Antibody Fv design against a large polyvalent protein associated domain-containing protein

The surface this antibody covers is mostly loops, with hydrophobic side chains, acidic and basic residues, and exposed backbone groups. It belongs to a large polyvalent protein associated domain-containing protein from Oscillospiraceae, and the sequence may be just one domain. All structures and outcomes here are computed predictions, so real binding could differ.

Target sequence: MEKAKTYQVEGATLTIPLQYDQKTGKYMEVYPDFLEHPIYTPEGHPIMLTLEDACAFGEERSAGEGLIDCGSCRFYRPFSNTLIGVCGHEKNRKA

Starting Fv: VH: QVKLQQSGAEFVKAGASVKLSCKTSGYRIAWGLTHWVKQSPGQGLEWIGEINAFNGNTNYNQKFKGKATLTVDKSSSTAYMHLNSLTSEDSAVYYCTSQTPYDISWGQGTTVTVSS VL: DIELTQSPLSLPVSLGDQASISCTSSQSYVSSDGYSYVHWYLQKPGQSPKLLIYTVSKLASGVPDRFSGSGSGTDFTLKISRVEAADLGIYFCSQETLLSLTFGGGTKLEIK

Structure prediction before any mutation:
Amino acid sequence: MEKAKTYQVEGATLTIPLQYDQKTGKYMEVYPDFLEHPIYTPEGHPIMLTLEDACAFGEERSAGEGLIDCGSCRFYRPFSNTLIGVCGHEKNRKA
Amino acid sequence: QVKLQQSGAEFVKAGASVKLSCKTSGYRIAWGLTHWVKQSPGQGLEWIGEINAFNGNTNYNQKFKGKATLTVDKSSSTAYMHLNSLTSEDSAVYYCTSQTPYDISWGQGTTVTVSS
Amino acid sequence: DIELTQSPLSLPVSLGDQASISCTSSQSYVSSDGYSYVHWYLQKPGQSPKLLIYTVSKLASGVPDRFSGSGSGTDFTLKISRVEAADLGIYFCSQETLLSLTFGGGTKLEIK
């Protein structure tokens, strides 16, 4: 039996499959590979995992906080209580 | 460590076309920015263009529009540059670069020699 | 379009000298994030360029601290506090915008 959770992320509808994980006894979200198969908001901004490695254009949010992933990037808009968000950098917009 | 391996030297006649390749390892090309740069003998560096492998967007130096076409194959982590209608002025070393947040790596260069 | 002019074209030095290389852009460009993306490279004979300085003043990994970068607006400078034999070669600056990349014409650092 397939389960899924639907999110509304800045005007995009995202349906994320849930898979039962026997080790934790919980249904876990199974995110697609957003780099290989991008999903964009209506404004053309890509949806990205918080833990995705920083891209070529990434910048830290504040001096000295560091930059390791999208979650630490000043251009990333996290979606509350999830592991996803939207990259706002103009270089990564849909053409 | 990001490493870029470029294709081998090209020896071609005027009027021909070539397709150069640049294979990236140590970083997902689908999240990187690739530049292509020309260096003529005894001259400086000329930017040809860039391709963002994530969305396929390109920007070209106006001088190279119509001459160069940039593409990328995400699955093989390889960027390509196609040069058409070659003349002796196209004889040069061509570099690819890979940009990450903390580094800009250069390939070893591909020499293209165009004979009349 | 931004054009970069490097000065001097050739810089003869003795080992141990201080060296200073200038890069001047035809117009000021500051990205929407407030940074100027001006970079410096060294190309030794028979080699690809290697990154020395990125974003005006940040040292690339493995680059000795005798190299420094500075500047703002249209004027950018690379300095070498004490030139060593390994520093000889051609230095290039570059400037990145949203749509383009431009290189300076190069400066050859050579023994007098």

Numbering is sequential along each chain. Each variant is built on the best design so far and compared with it.

1. Aspartate in place of heavy-chain Asn57, with glutamate in place of heavy-chain Thr100, ranks worse. The asparagine hydrogen-bonds to the backbone of target Arg93, whereas aspartate, which cannot normally donate a hydrogen bond, hardly reaches it. The glutamate only grazes target Ala56, as threonine does, and heavy-chain Tyr102 loses its bond to target Leu67. The starting design stays.

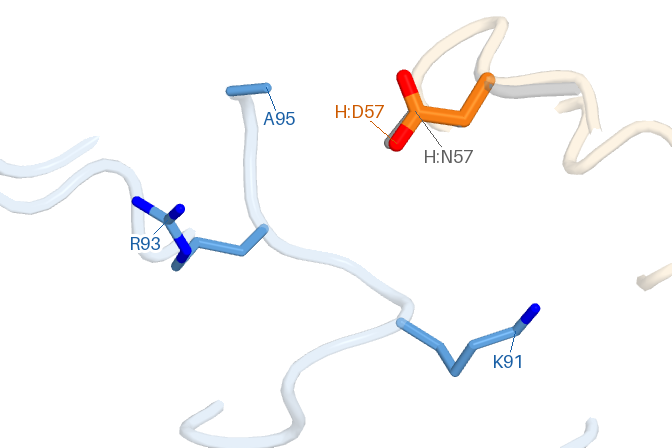
Aspartate in place of heavy-chain Asn57 near target Lys91, Arg93 and Ala95, with the old side chain gray, the new one orange and the target blue. These views use one predicted model apiece and draw its polar contacts as dashes; only those that persist from model to model count as bonds in the text.

2. Phenylalanine in place of heavy-chain Leu33, isoleucine in place of heavy-chain Phe54, glutamate in place of light-chain Asp33 and histidine in place of light-chain Tyr37 give a poorer predicted binder. The original Phe54 ring lies against a largely hydrophobic patch of target Leu35, Pro38, Tyr40, Pro46, Met48 and Asn92, where isoleucine makes only a backbone bond to Tyr40. The histidine loses tyrosine's bond to target Glu59. These losses may outweigh the new phenylalanine's broader packing and the glutamate's salt bridge to target Arg74.

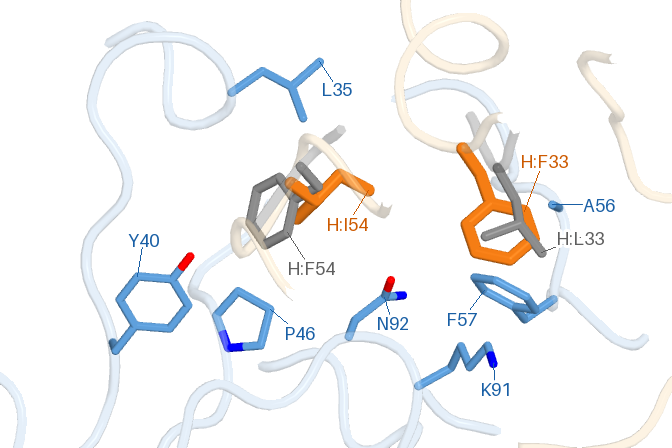
Isoleucine and phenylalanine in place of heavy-chain Phe54 and Leu33, near target Leu35, Tyr40, Pro46 and Phe57.

3. Arginine in place of heavy-chain Thr100 and phenylalanine in place of heavy-chain Pro101 leave the ranking about level. Position 100 again scarcely meets the target. Phenylalanine keeps proline's packing against target Ala54 and Leu67 and adds a backbone bond to Cys55, but heavy-chain Tyr27 and Tyr102 lose their hydrogen bonds. Gains and losses seem to cancel, and neither mutation is kept.

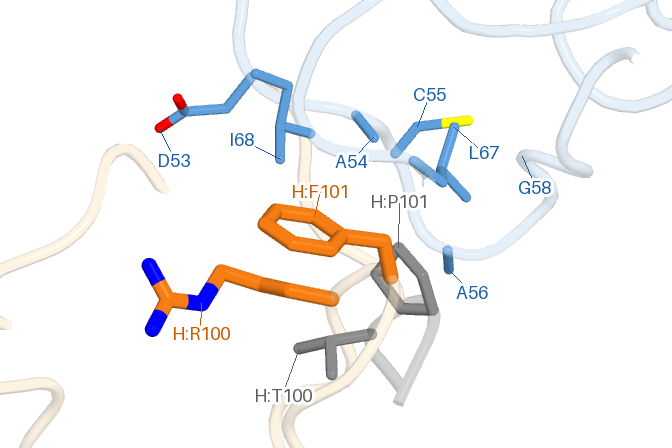
Phenylalanine and arginine in place of heavy-chain Pro101 and Thr100, near target Ala54, Cys55, Ala56 and Leu67.

4. With valines in place of heavy-chain Trp31 and Leu33, glutamate in place of heavy-chain Asn55 and aspartate in place of heavy-chain Asn57, the design ranks far lower. No reliable pose emerges, so only the old contacts offer clues. The tryptophan covers target Leu35, Met48, Cys55 and Asn92, the leucine meets target Phe57, and the asparagines bond to the target backbone at Lys91 and Arg93. Changing all of this at once may remove too much support.

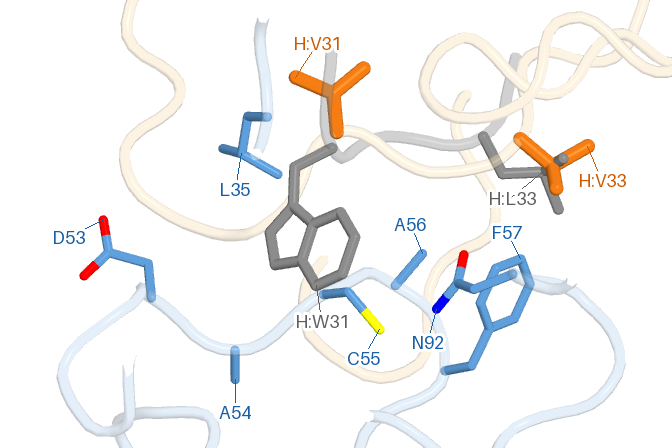
Valines in place of heavy-chain Trp31 and Leu33, overlaid on the earlier pose near target Leu35, Cys55 and Phe57.

5. Isoleucine in place of heavy-chain Leu33 and valine in place of heavy-chain Phe54 are predicted to destabilize the complex. Isoleucine still meets target Phe57, but valine keeps only Asn92 from the ring's packing partners, plus a backbone bond to target Tyr40. As in variant 2, a side chain branched close to the backbone seems unable to cover this patch. The starting design still leads.

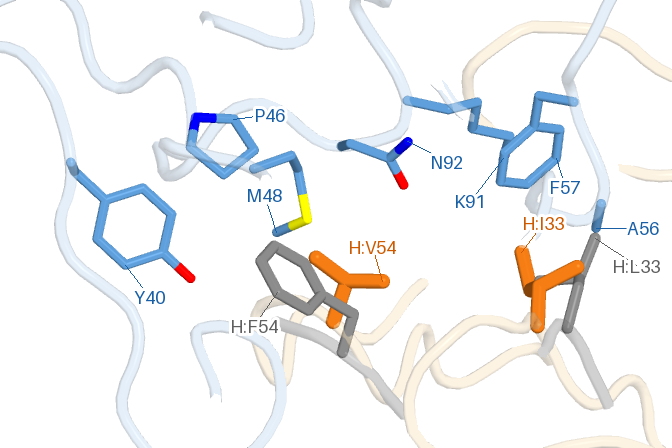
Valine and isoleucine in place of heavy-chain Phe54 and Leu33, near target Tyr40, Phe57 and Asn92.

6. Threonine in place of heavy-chain Trp31, with tryptophan in place of heavy-chain Asn57, ranks higher. Threonine gives up target Met48, Asp53 and Asn92, but keeps Leu35 and Cys55 and forms a backbone-to-backbone bond with Ala56. The new tryptophan trades the bond to target Arg93 for packing against Lys91. Heavy-chain Ala30 now meets target Leu35, and heavy-chain Lys74 reaches Glu36, suggesting a closer fit. This becomes the best design so far.

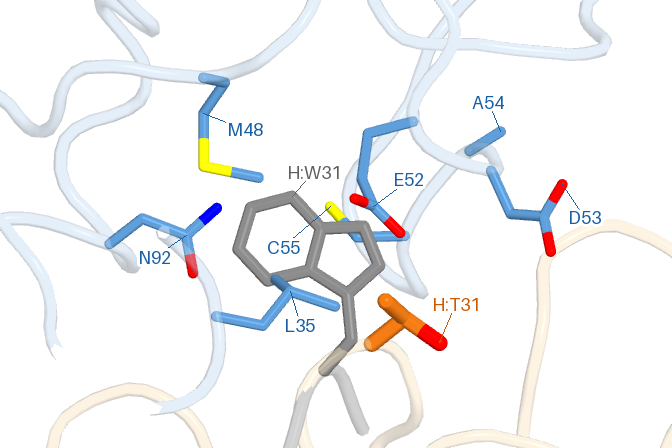
Threonine in place of heavy-chain Trp31, near target Leu35, Met48, Asp53 and Cys55.

7. Four heavy-chain mutations, glycine in place of Tyr27, threonine in place of Ala30, asparagine in place of Phe54 and phenylalanine in place of Tyr102, give a much poorer predicted binder. Its placement on the target is uncertain. Polar asparagine plausibly suits the hydrophobic patch badly, but the tyrosine hydroxyls that could bond to target Ala54 and Leu67 also go, so no single cause can be assigned.

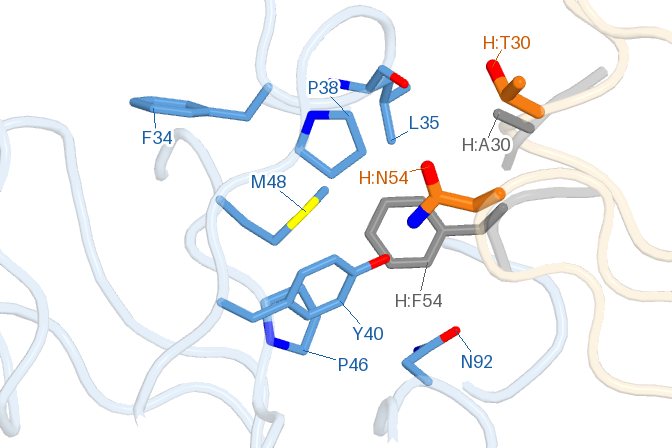
Asparagine and threonine in place of heavy-chain Phe54 and Ala30, near target Leu35, Pro38 and Pro46.

8. Glycine in place of light-chain Ser31 and tyrosine in place of light-chain Leu98 rank far worse. The serine only brushes target Glu59, while the leucine rests against target Lys91 and bonds to it through its backbone. With the mutations the pose shifts, and tyrosine lies along target Glu90, Arg93, Lys94 and Ala95. Heavy-chain Arg28 loses its salt bridge to target Asp33 and, like heavy-chain Ala30, leaves Leu35. The new contacts apparently cannot make up for this.

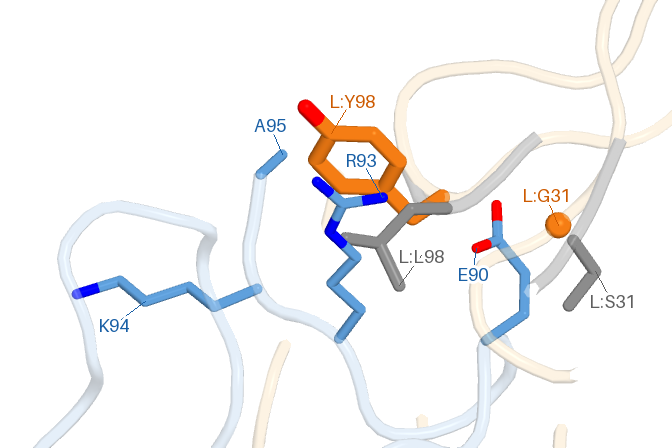
Tyrosine and glycine in place of light-chain Leu98 and Ser31, with the old binder overlaid on the new pose near target Glu90, Arg93 and Lys94.

9. The ranking hardly moves with isoleucine in place of heavy-chain Tyr27 and tryptophan in place of heavy-chain Phe54. Isoleucine drops the bond to target Ala54. Tryptophan covers most of the same patch as phenylalanine and bonds to the backbone of target Phe34, although heavy-chain Thr31 loses its packing. A larger ring appears to be tolerated, but variant 6 remains the best design so far.

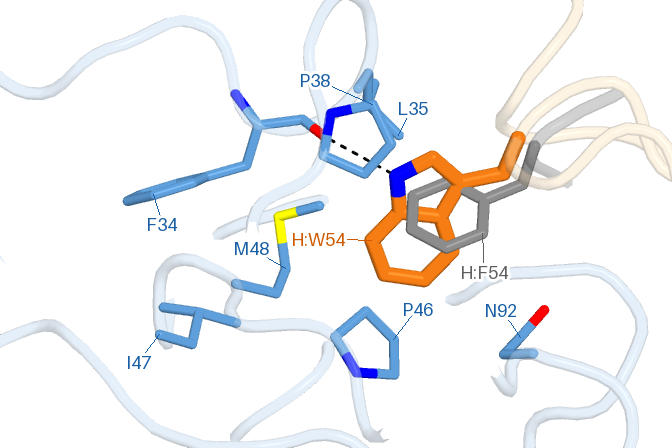
Tryptophan in place of heavy-chain Phe54, near target Phe34, Leu35, Pro38 and Met48.

10. Valine in place of heavy-chain Thr31 and histidine in place of heavy-chain Gly32 rank about the same. Valine, similar in shape to threonine, reproduces its contacts with target Leu35, Cys55 and Ala56, so the hydroxyl looks dispensable. Histidine, like glycine, only skims target Ala56. Neither mutation is carried forward.

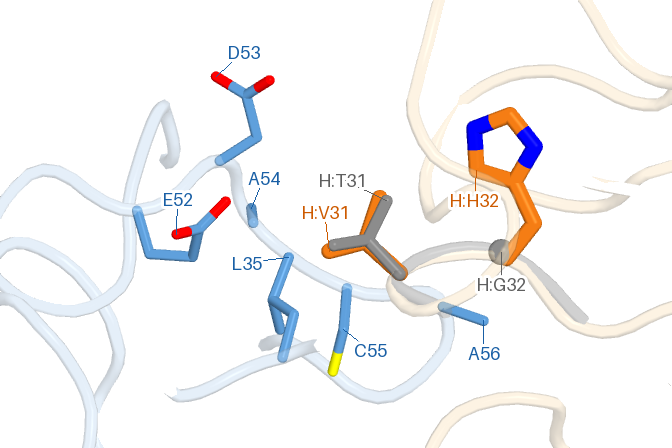
Valine and histidine in place of heavy-chain Thr31 and Gly32, near target Leu35, Cys55 and Ala56.

11. Leucine in place of heavy-chain Ala30, with tyrosine in place of light-chain Leu98, ranks lower. Both keep their target partners, Leu35 and Lys91 respectively. However, heavy-chain Lys74 loses its bonds to the target backbone at Leu35 and Glu36, and heavy-chain Phe54 leaves target Tyr40. The added bulk may be nudging the heavy chain away.

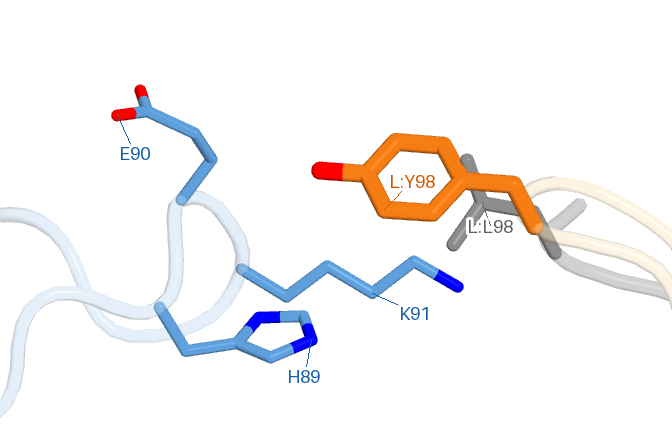
Tyrosine in place of light-chain Leu98, near target His89, Glu90 and Lys91.

12. Glycine in place of heavy-chain Ala30 and glutamate in place of heavy-chain Leu33 are predicted to destabilize the complex greatly. No dependable pose is found. Glycine removes the methyl group facing target Leu35, and glutamate would put a charge against target Phe57, so either could be responsible. Variant 6 stays ahead.

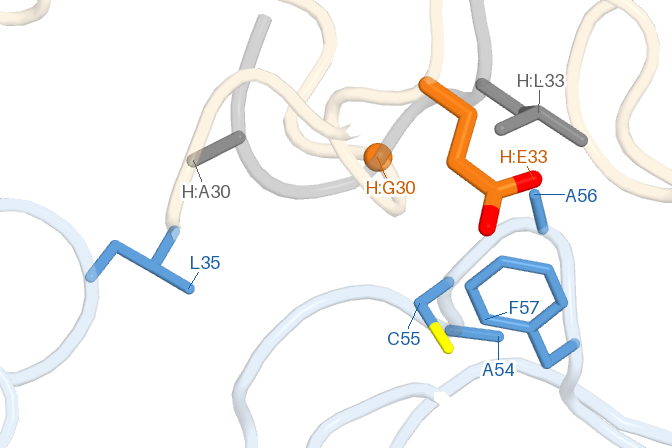
Glutamate and glycine in place of heavy-chain Leu33 and Ala30, overlaid on the earlier pose near target Leu35 and Phe57.

13. Leucine in place of heavy-chain Phe54, with asparagine in place of heavy-chain Trp57, makes a better predicted binder. Leucine gives up target Tyr40 and Met48 but holds Leu35, Pro38, Pro46 and Asn92, perhaps because it branches farther out than isoleucine or valine. Asparagine exchanges packing on target Lys91 for the original backbone bond to Arg93, and heavy-chain Asn55 gains a bond to target Asn92. Both mutations carry forward.

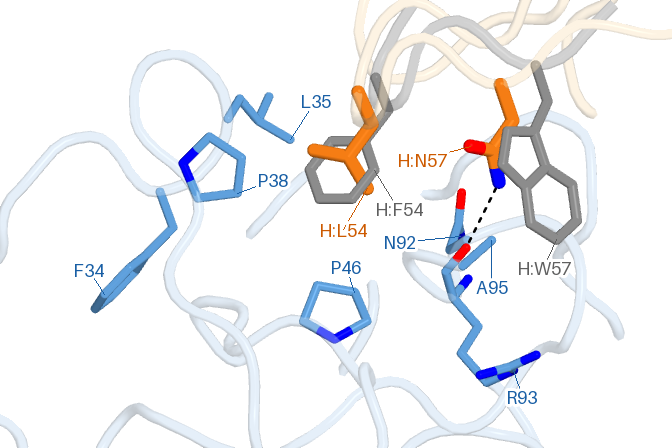
Leucine and asparagine in place of heavy-chain Phe54 and Trp57, near target Leu35, Pro38, Asn92 and Arg93.

14. Isoleucine in place of heavy-chain Tyr27, together with arginines in place of heavy-chain Thr31, heavy-chain Tyr102 and light-chain Ser31, ranks better. Heavy-chain Arg31 keeps threonine's packing on target Leu35 and Cys55, extends to Glu52 and Asp53, and bonds to the Asp53 backbone. The other new side chains make little or no contact, and the tyrosines' bonds to target Ala54 and Leu67 disappear. Light-chain Ser32 gains a bond to target Glu59. Positive charge may suit this acidic region, though no mutation is tested alone. This is now the best design so far.

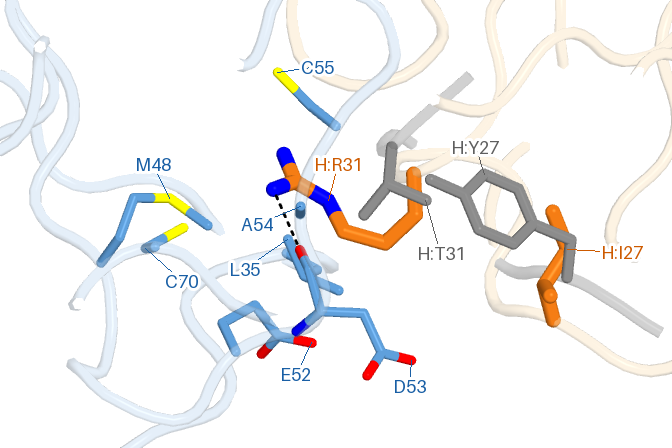
Arginine and isoleucine in place of heavy-chain Thr31 and Tyr27, near target Leu35, Glu52, Asp53 and Cys55.

15. Serine in place of heavy-chain Ala30 and tryptophan in place of heavy-chain Arg31 rank much lower. Serine largely loses alanine's contact with target Leu35. Tryptophan keeps arginine's packing partners, adds target Met48 and Ala54, and bonds to Glu52 instead of Asp53. The contacts do not explain so large a drop, although the lost charge or weaker packing at position 30 may contribute.

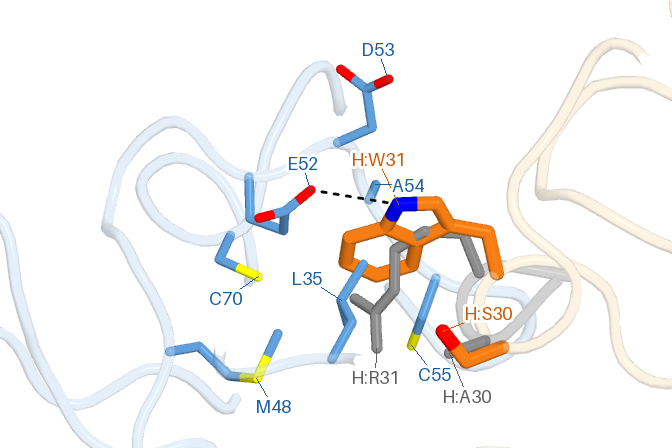
Tryptophan and serine in place of heavy-chain Arg31 and Ala30, near target Leu35, Met48, Glu52 and Asp53.

Variant 14 is the best overall, ranking far above the start with a confidently predicted interface. It differs from the start by heavy-chain Ile27, Arg31, Leu54 and Arg102, and light-chain Arg31.

Final Fv: VH: QVKLQQSGAEFVKAGASVKLSCKTSGIRIARGLTHWVKQSPGQGLEWIGEINALNGNTNYNQKFKGKATLTVDKSSSTAYMHLNSLTSEDSAVYYCTSQTPRDISWGQGTTVTVSS VL: DIELTQSPLSLPVSLGDQASISCTSSQSYVRSDGYSYVHWYLQKPGQSPKLLIYTVSKLASGVPDRFSGSGSGTDFTLKISRVEAADLGIYFCSQETLLSLTFGGGTKLEIK

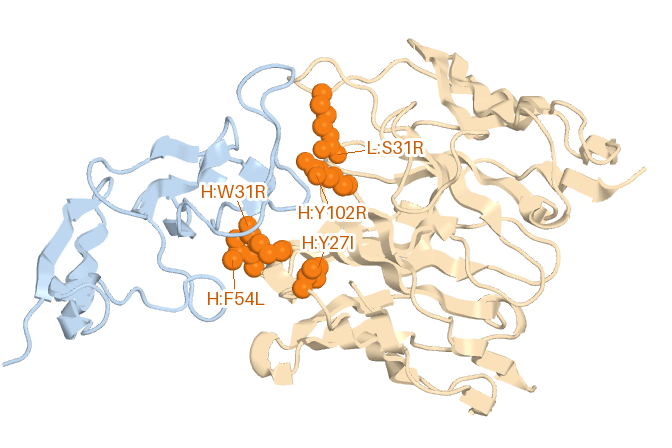
The final complex, with the target pale blue, the binder pale orange and side chains that differ from the start as orange spheres.

The predictions favor hydrophobic cover around target Leu35, Pro38 and Pro46, with leucine or an aromatic ring at heavy-chain 54 and a small alanine at heavy-chain 30. They also favor leucine at heavy-chain 33 against target Phe57. Heavy-chain 31 accepts several shapes, with arginine beside target Glu52 and Asp53 in the top design.

Along target Lys91 to Arg93, that design uses heavy-chain Asn52, Asn55 and Asn57 for backbone hydrogen bonds, while heavy-chain Glu50 and light-chain Leu98 engage Lys91. Heavy-chain Arg28 pairs with target Asp33, heavy-chain Lys74 bonds to the target backbone at Leu35 and Glu36, and heavy-chain Pro101 rests against target Ala54, Cys55 and Leu67.

The predictions disfavor isoleucine, valine or asparagine at heavy-chain 54, acidic residues at heavy-chain 55 and 57, the tested replacements for heavy-chain Ala30 and Leu33, and tyrosine at light-chain 98. Since every variant combines mutations, these preferences are inferences rather than isolated effects.